# Mutations at the interface of a nanobody designed against a Halorussus marinus protein

The starting design is a 118-residue nanobody modelled against a DUF7344 domain-containing protein from Halorussus marinus. All structures and binding outcomes here are computed, and none has been checked by experiment.

Target sequence: MPEYALADERADDVSAAFELLSSARRRGVLYAADRGTETSVEALAERIATWLGDPDASTVALSLRHTHLPKLADAGVVEYDSERGTVELTDGVSDLEPYLASISDSDAGRTSGRRASELNA

Starting nanobody: EVQLVESGGGLVQPGGSLRLSCAASDYLYKFNIVGWYRQAPGKGREFVAAIIGDGSTEYADSVKGRFTISRDNSKNTVYLQMNSLRAEDTAVYYCAAARWTSRGYGYWGQGTQVTVSS

In silico complex, binder last:
Amino acid sequence: MPEYALADERADDVSAAFELLSSARRRGVLYAADRGTETSVEALAERIATWLGDPDASTVALSLRHTHLPKLADAGVVEYDSERGTVELTDGVSDLEPYLASISDSDAGRTSGRRASELNA
Amino acid sequence: EVQLVESGGGLVQPGGSLRLSCAASDYLYKFNIVGWYRQAPGKGREFVAAIIGDGSTEYADSVKGRFTISRDNSKNTVYLQMNSLRAEDTAVYYCAAARWTSRGYGYWGQGTQVTVSS
Repeated sequence: MPEYALADERADDVSAAFELLSSARRRGVLYAADRGTETSVEALAERIATWLGDPDASTVALSLRHTHLPKLADAGVVEYDSERGTVELTDGVSDLEPYLASISDSDAGRTSGRRASELNA
Repeated sequence: EVQLVESGGGLVQPGGSLRLSCAASDYLYKFNIVGWYRQAPGKGREFVAAIIGDGSTEYADSVKGRFTISRDNSKNTVYLQMNSLRAEDTAVYYCAAARWTSRGYGYWGQGTQVTVSS
């Protein structure tokens, strides 16, 4: 590739990362899913709905199937098997980690759970 | 699955210091809370300290002013700096973590022994 094309692609990659991470539901997928282990869309939706205080996990699941998982899959960050309804993070998440580490500070205020001292195994 | 490994325990004199480390096998961004519990012989497990995703911290009253929790996201590691150690701090110290999307601590280390004795 020409040198200037590589520089342009890097600027576009930063913009693409911020666009991917602009949705709390897409961030929720990245918080709840794993590499090397499949997770169902239904389990993700319940976890995300609980995190965001949304009483309707089925509406979250619909948005994951039709909007968020396809977008994450197109970006190479997840493998989404729409027939089986399963999701797995890919190694592509490593490109997003620095952004996720920074954004998670802002997401901490969304947790309405108990104090850390009140959580027990 | 994510594993937590504690290190840094040992034998120390009263008034001494130790730093415990908790290394995670995956990125810390996944955890809303990473914290420390301890268990002395014959007692239940008790909360020591935690760091939340926004960097804010919580401490048990018995350790406030003496212990400091911190994290280094680039090393996937959380630290517990323990100063002014006392005999009653003797315990096995466990690292524990909770995901953003869970209600409790789903991940626990195997523990590291801290012994404060002259």

Numbering is sequential along each chain and follows no antibody scheme. The nanobody's CDR1 lies against target L30 to R35 and the helix carrying S94, E97 and L100. CDR2 meets target D105 and A108, while CDR3 reaches target Y31, D34 and R47. The target's C-terminal stretch, R115 to A121, runs across all three loops and the framework. Each round mutates the parent sequence, meaning the best design so far, and is compared with it.

Round 1. E58->D + R99->E alters a CDR2 residue that forms a salt bridge with target R115 and a CDR3 residue that forms one with target D34. The pair is evaluated for its effect on binding, and the predicted call is strongly unfavorable. No reliable pose emerges. The shorter aspartate may fall short of R115, and glutamate would face a like charge at D34.

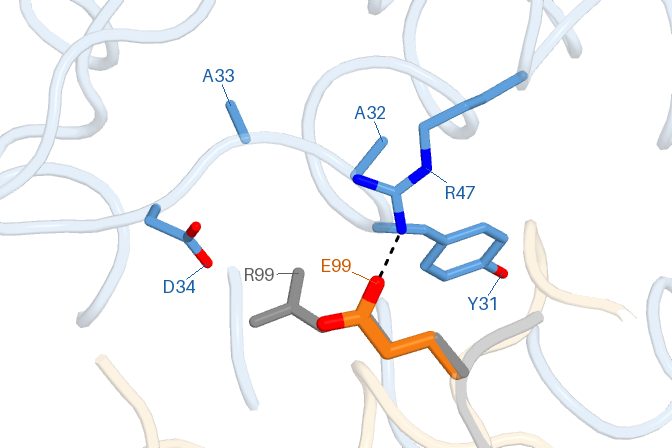
R99->E near target Y31, D34 and R47, with the old side chain gray, the new one orange and target residues blue. Here and below, any dashes link polar atoms that lie close in one sampled model; the text counts only contacts that most of the models share.

Round 2. G53->K + R103->F changes a CDR2 glycine that grazes target S104, D105 and A108, and a CDR3 arginine that grazes target T50, R114 and L119. For this binder, the pair is predicted to hinder binding severely. The complex cannot be placed with confidence. Lysine may crowd the target helix, or the rigid phenyl ring may fit poorly.

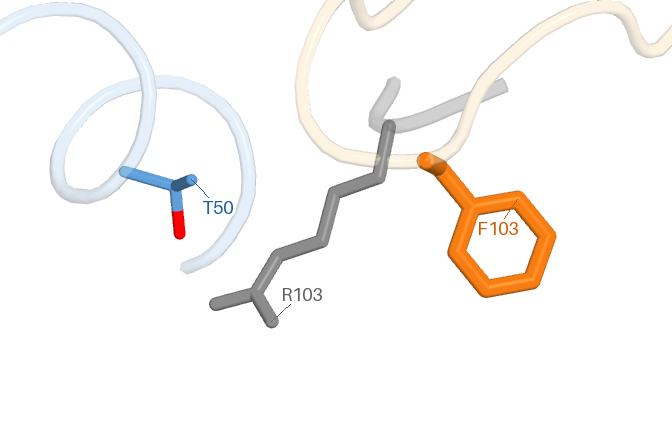
R103->F near target T50, with the variant laid onto the earlier design's pose.

Round 3. G53->P + Y105->G replaces the same glycine and a CDR3 tyrosine that hydrogen-bonds to the backbone of target A116 and rests on L119. The pair appears to impair predicted binding greatly, leaving no dependable pose. Proline restricts the CDR2 backbone and glycine removes the ring that holds the target's tail, so either could be responsible.

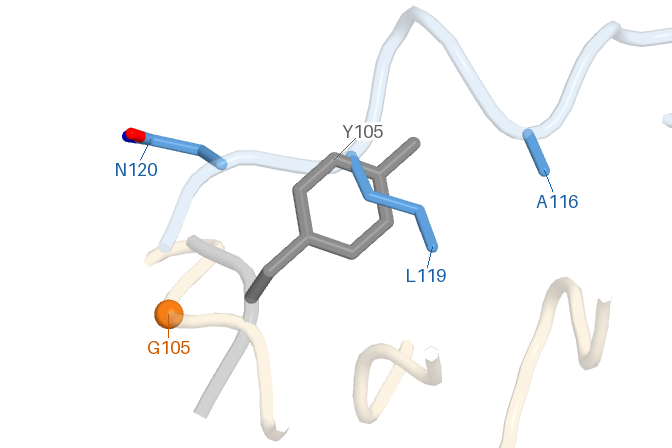
Y105->G near target A116, L119 and N120.

Round 4. I33->Y + R103->S changes a CDR1 residue lying against target A116 and L119, along with the lightly engaged CDR3 arginine. The predicted call is favorable, and this becomes the parent sequence. Binder Y33 keeps both contacts and adds a hydrogen bond to the backbone of target R114. Binder S103 only brushes the tail, and R99 loses its bond to the backbone of target Y31. The new hydrogen bond may help, as may removing a positive charge near target R114.

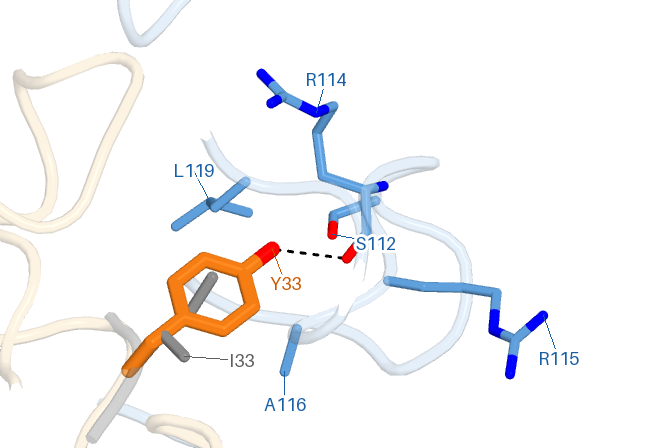
I33->Y near target R114, A116 and L119.

Round 5. Y27->H + A50->N alters a CDR1 tyrosine packed against target R35, V93, S94 and E97, and a CDR2 alanine just touching target A116. The pair is expected to hinder binding severely. No credible pose is found. Histidine offers less packing surface, and asparagine may be too large or polar beside A116.

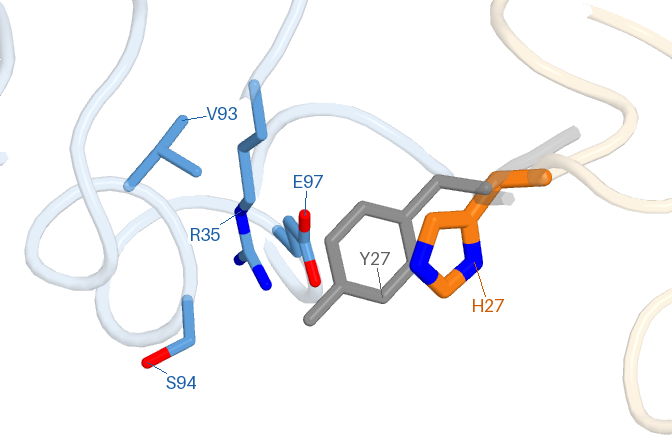
Y27->H near target R35, V93, S94 and E97.

Round 6. Y33->E + D54->F replaces the tyrosine bonded to the backbone of target R114 and a CDR2 aspartate lying against target D105 and A108. In the model, the pair appears to impair binding greatly. The pose becomes uncertain. Glutamate would put a charge against nonpolar target A116 and L119, while phenylalanine may crowd the helix.

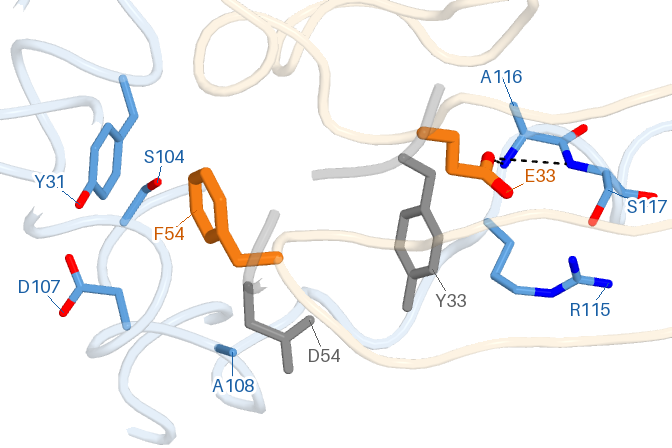
Y33->E + D54->F near target S104, A108, R115 and A116.

Round 7. D26->G + W100->E changes a CDR1 aspartate paired with target R35 but close to D34, and a CDR3 tryptophan packed against target Y31, S104, D107 and A108. The computed call is strongly unfavorable, with no trustworthy pose. Trading a broad ring for an acid beside target D107 is a plausible cause, although the R35 salt bridge is removed too.

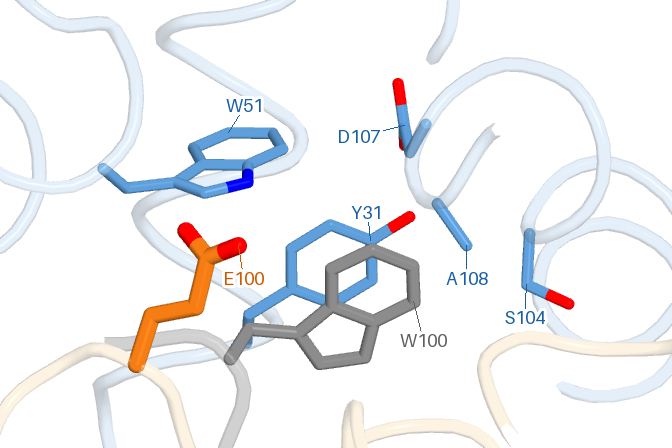
W100->E near target Y31, S104, D107 and A108, overlaid on the earlier design's pose.

Round 8. Y27->D + G104->V alters the tyrosine beside target V93 and E97, and a CDR3 glycine skimming target L119 and N120. The pair is predicted to hinder binding severely. No settled pose results. Aspartate may be repelled by E97, and branched valine may distort the loop.

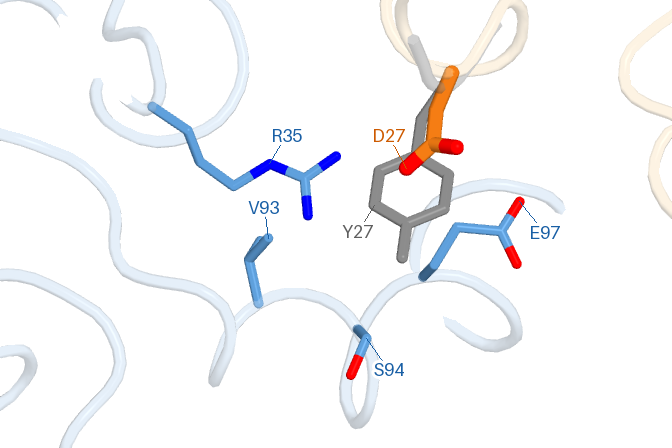
Y27->D near target R35, V93, S94 and E97, overlaid on the earlier design's pose.

Round 9. I52->L + S103->G changes a CDR2 residue in light contact with target A108 and a CDR3 residue in light contact with target R114, L119 and N120. The pair appears to impair modelled binding greatly, and the pose is unreliable. Such slight contacts do not explain the loss.

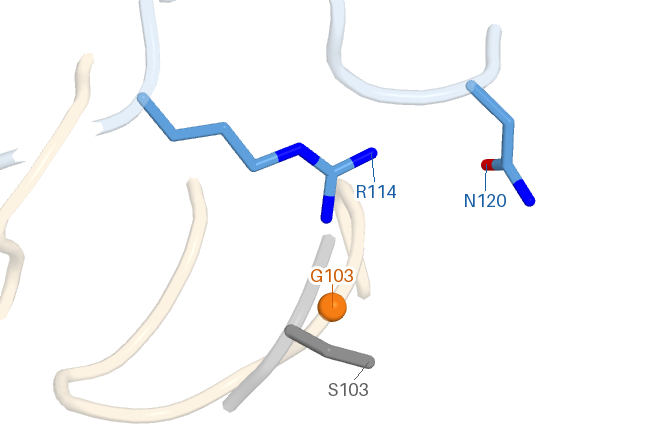
S103->G near target R114 and N120.

Round 10. G53->I + D54->K replaces the glycine, whose backbone now hydrogen-bonds to target S104, and the aspartate against target D105 and A108. The predicted call is unfavorable. Binder I53 packs against S104 and A108 without that bond, K54 touches D105 without a salt bridge, and R99 regains its bond to target Y31. This turn may need a close backbone approach more than added side-chain contact.

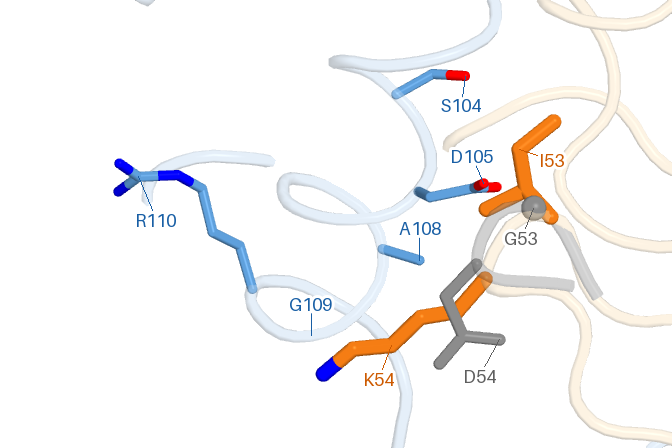
G53->I + D54->K near target S104, D105 and A108.

Round 11. Y27->V + Y33->F alters both the tyrosine against target V93 and E97 and the one bonded to target R114. The pair is expected to hinder binding severely. The model finds no convincing pose. Valine covers less surface and phenylalanine lacks the hydroxyl for the R114 bond, and either loss could matter.

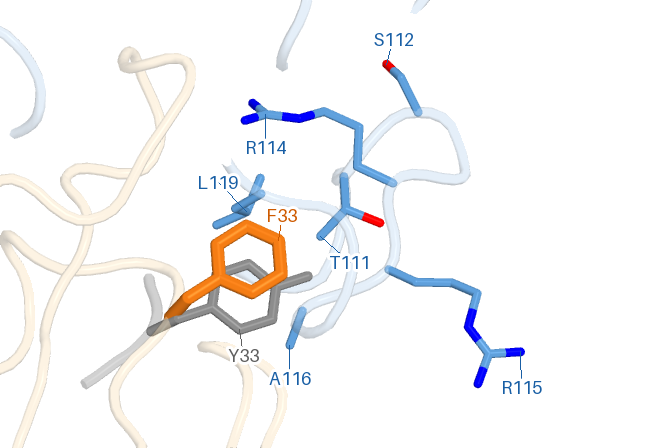
Y33->F near target R114, A116 and L119.

Round 12. Y27->R + S103->Q changes the tyrosine spanning target R35, V93, S94 and E97, and the serine brushing the target's tail. The pair appears to impair predicted binding. Binder R27 forms a salt bridge with E97, Q103 bonds through its backbone to target R114 and N120, and R71 pairs with target D105. However, binder D26 loses its salt bridge to target R35, and Y29 exchanges its bond to target L30 for one to E97. The new polar contacts probably do not make up for the disturbed CDR1 fit.

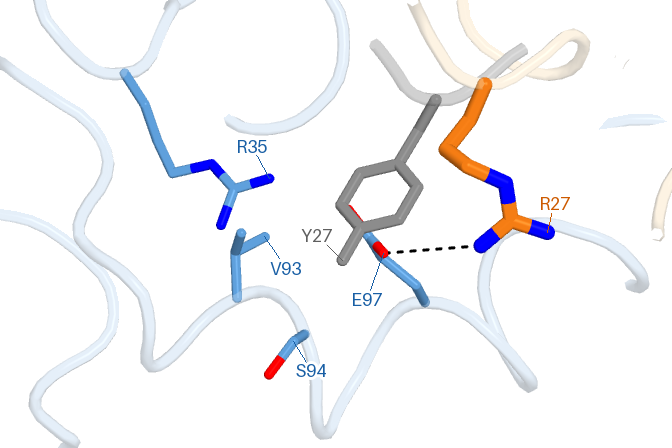
Y27->R near target R35, V93, S94 and E97.

Round 13. G53->L + D54->Y replaces the CDR2 residues that meet target S104, D105 and A108. The computed call is strongly unfavorable, and no pose is well supported. As with the earlier enlargements here, the turn probably lacks room against the helix.

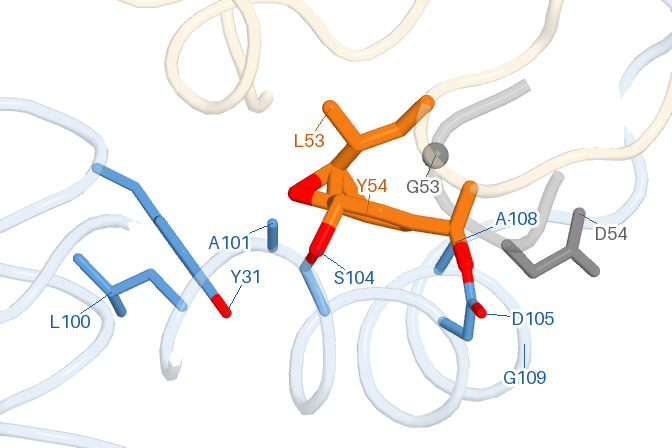
G53->L + D54->Y near target S104, D105 and A108.

Round 14. Y29->F + K30->R makes conservative changes in CDR1. The tyrosine bonds to the backbone of target L30 and packs against L30, Y31, E97 and L100, while the lysine pairs with target D34. The pair is predicted to hinder binding severely, with no reliable pose. The missing hydroxyl is a likely cause, although arginine may also fit poorly despite keeping the charge.

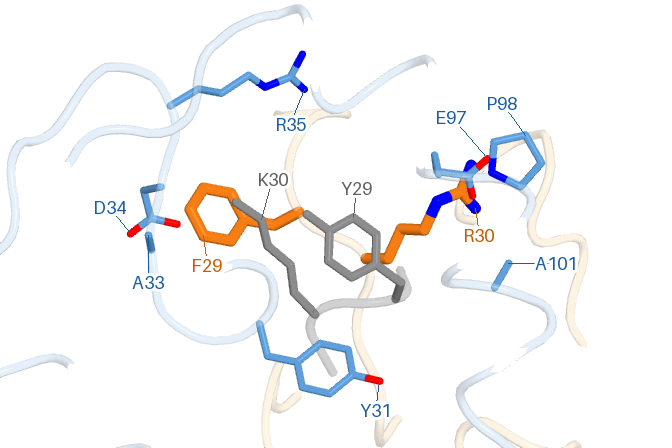
Y29->F + K30->R near target Y31, D34 and E97, overlaid on the earlier design's pose.

Round 15. Y27->W + R99->Q alters the tyrosine against target V93 and E97, and the arginine that pairs with target D34 and bonds to the backbone of target A32. In the model, the pair appears to impair binding. Binder W27 reaches target L89 and D91, but Q99 makes no lasting contact, and Y29 shifts from target E97 to V93. The lost salt bridge may outweigh the larger ring's extra reach.

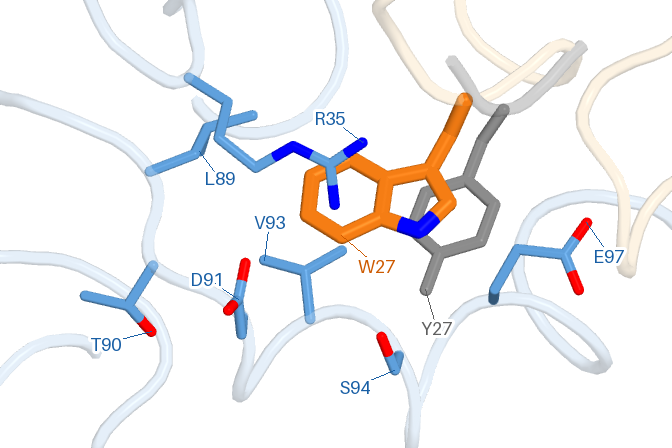
Y27->W near target R35, L89, D91, V93 and E97.

Round 16. Y29->L + Y33->F replaces the tyrosines bonded to the backbones of target L30 and R114. The predicted call is strongly unfavorable. The pose is again uncertain. Both new residues are hydrophobic but cannot make these bonds, which fits a role for the hydroxyls without showing which matters more.

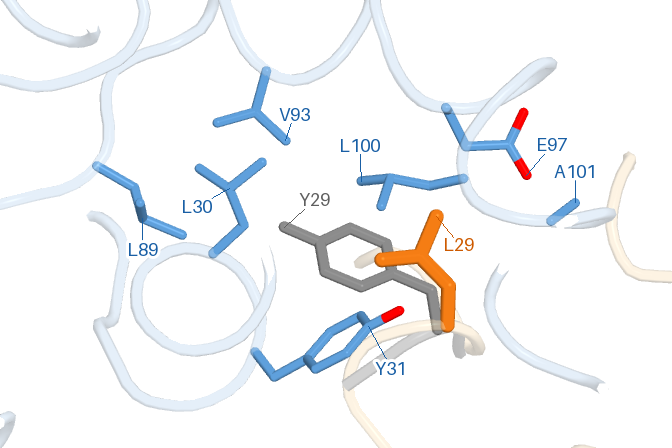
Y29->L near target L30, Y31, E97 and L100.

Round 17. D54->G + S56->H changes the aspartate against target D105 and A108, and a CDR2 serine with no stable target contact. The pair is predicted to help binding and is carried into the parent sequence. Both new residues only graze D105. Elsewhere, binder I52 packs against target A116, R99 recovers its bond to target Y31, and S103 gains a backbone bond with target N120. Removing bulk and negative charge beside D105 may let the binder settle closer, though histidine's share is unknown.

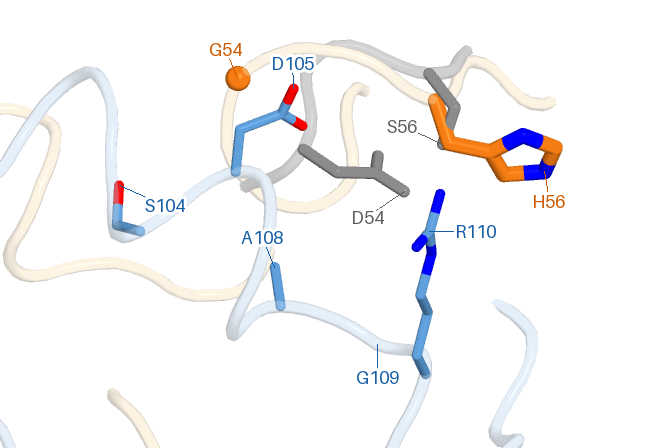
D54->G + S56->H near target S104, D105 and A108.

Round 18. N32->A + T101->G alters a CDR1 asparagine skimming target A108 and G109, and a CDR3 threonine packed against target R47 and W51. The pair appears to improve predicted binding and is kept. Binder A32 has no persistent target contact, and G101 only brushes target R47, T50 and W51. The backbone of binder W100 now hydrogen-bonds to R47, although R99 comes near that like charge. The smaller residues may let CDR3 approach more closely.

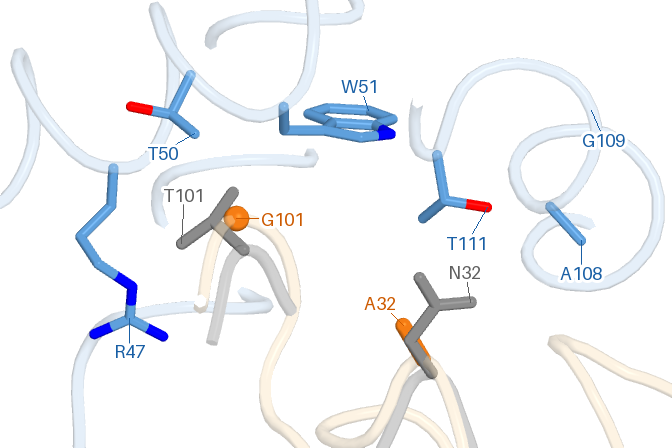
N32->A + T101->G near target R47, T50, W51 and A108.

The best design overall carries N32->A + I33->Y + D54->G + S56->H + T101->G + R103->S. It is predicted to bind far better than the starting design, and its interface is modelled with confidence.

Final nanobody: EVQLVESGGGLVQPGGSLRLSCAASDYLYKFAYVGWYRQAPGKGREFVAAIIGGGHTEYADSVKGRFTISRDNSKNTVYLQMNSLRAEDTAVYYCAAARWGSSGYGYWGQGTQVTVSS

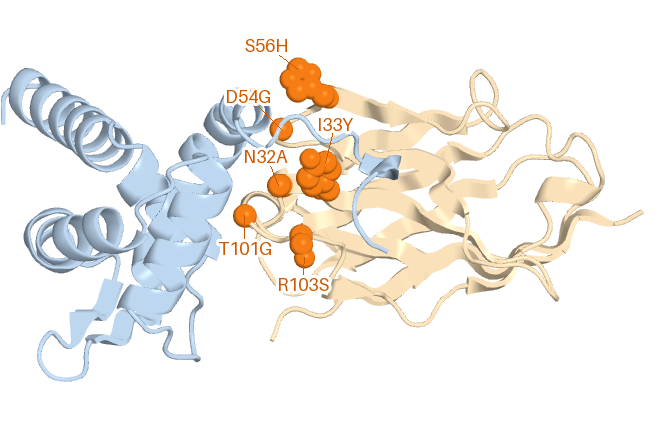
The whole final complex, with the target pale blue, the binder pale orange and side chains that differ from the start as orange spheres.

The predictions favor aromatic residues at the main packing sites, although paired mutations make each assignment an inference. Binder Y27 covers target S94 and E97, and binder W100 spans target Y31, W51 and the helix around A108. Tyrosines at binder positions 29, 33 and 105 combine packing with hydrogen bonds to the backbones of target L30, R114 and A116, respectively. Complementary charges support them, with binder K30 and R99 facing target D34 and binder E58 facing target R115.

Where the loops approach closely, the predictions favor small residues: glycine at binder positions 53, 54 and 101, alanine at 32 and serine at 103. They disfavor bulk in the CDR2 turn, removal of the hydroxyls at binder positions 29 and 33, every replacement tried for binder Y27, and acids at binder positions 99 and 100, next to target D34 and D107.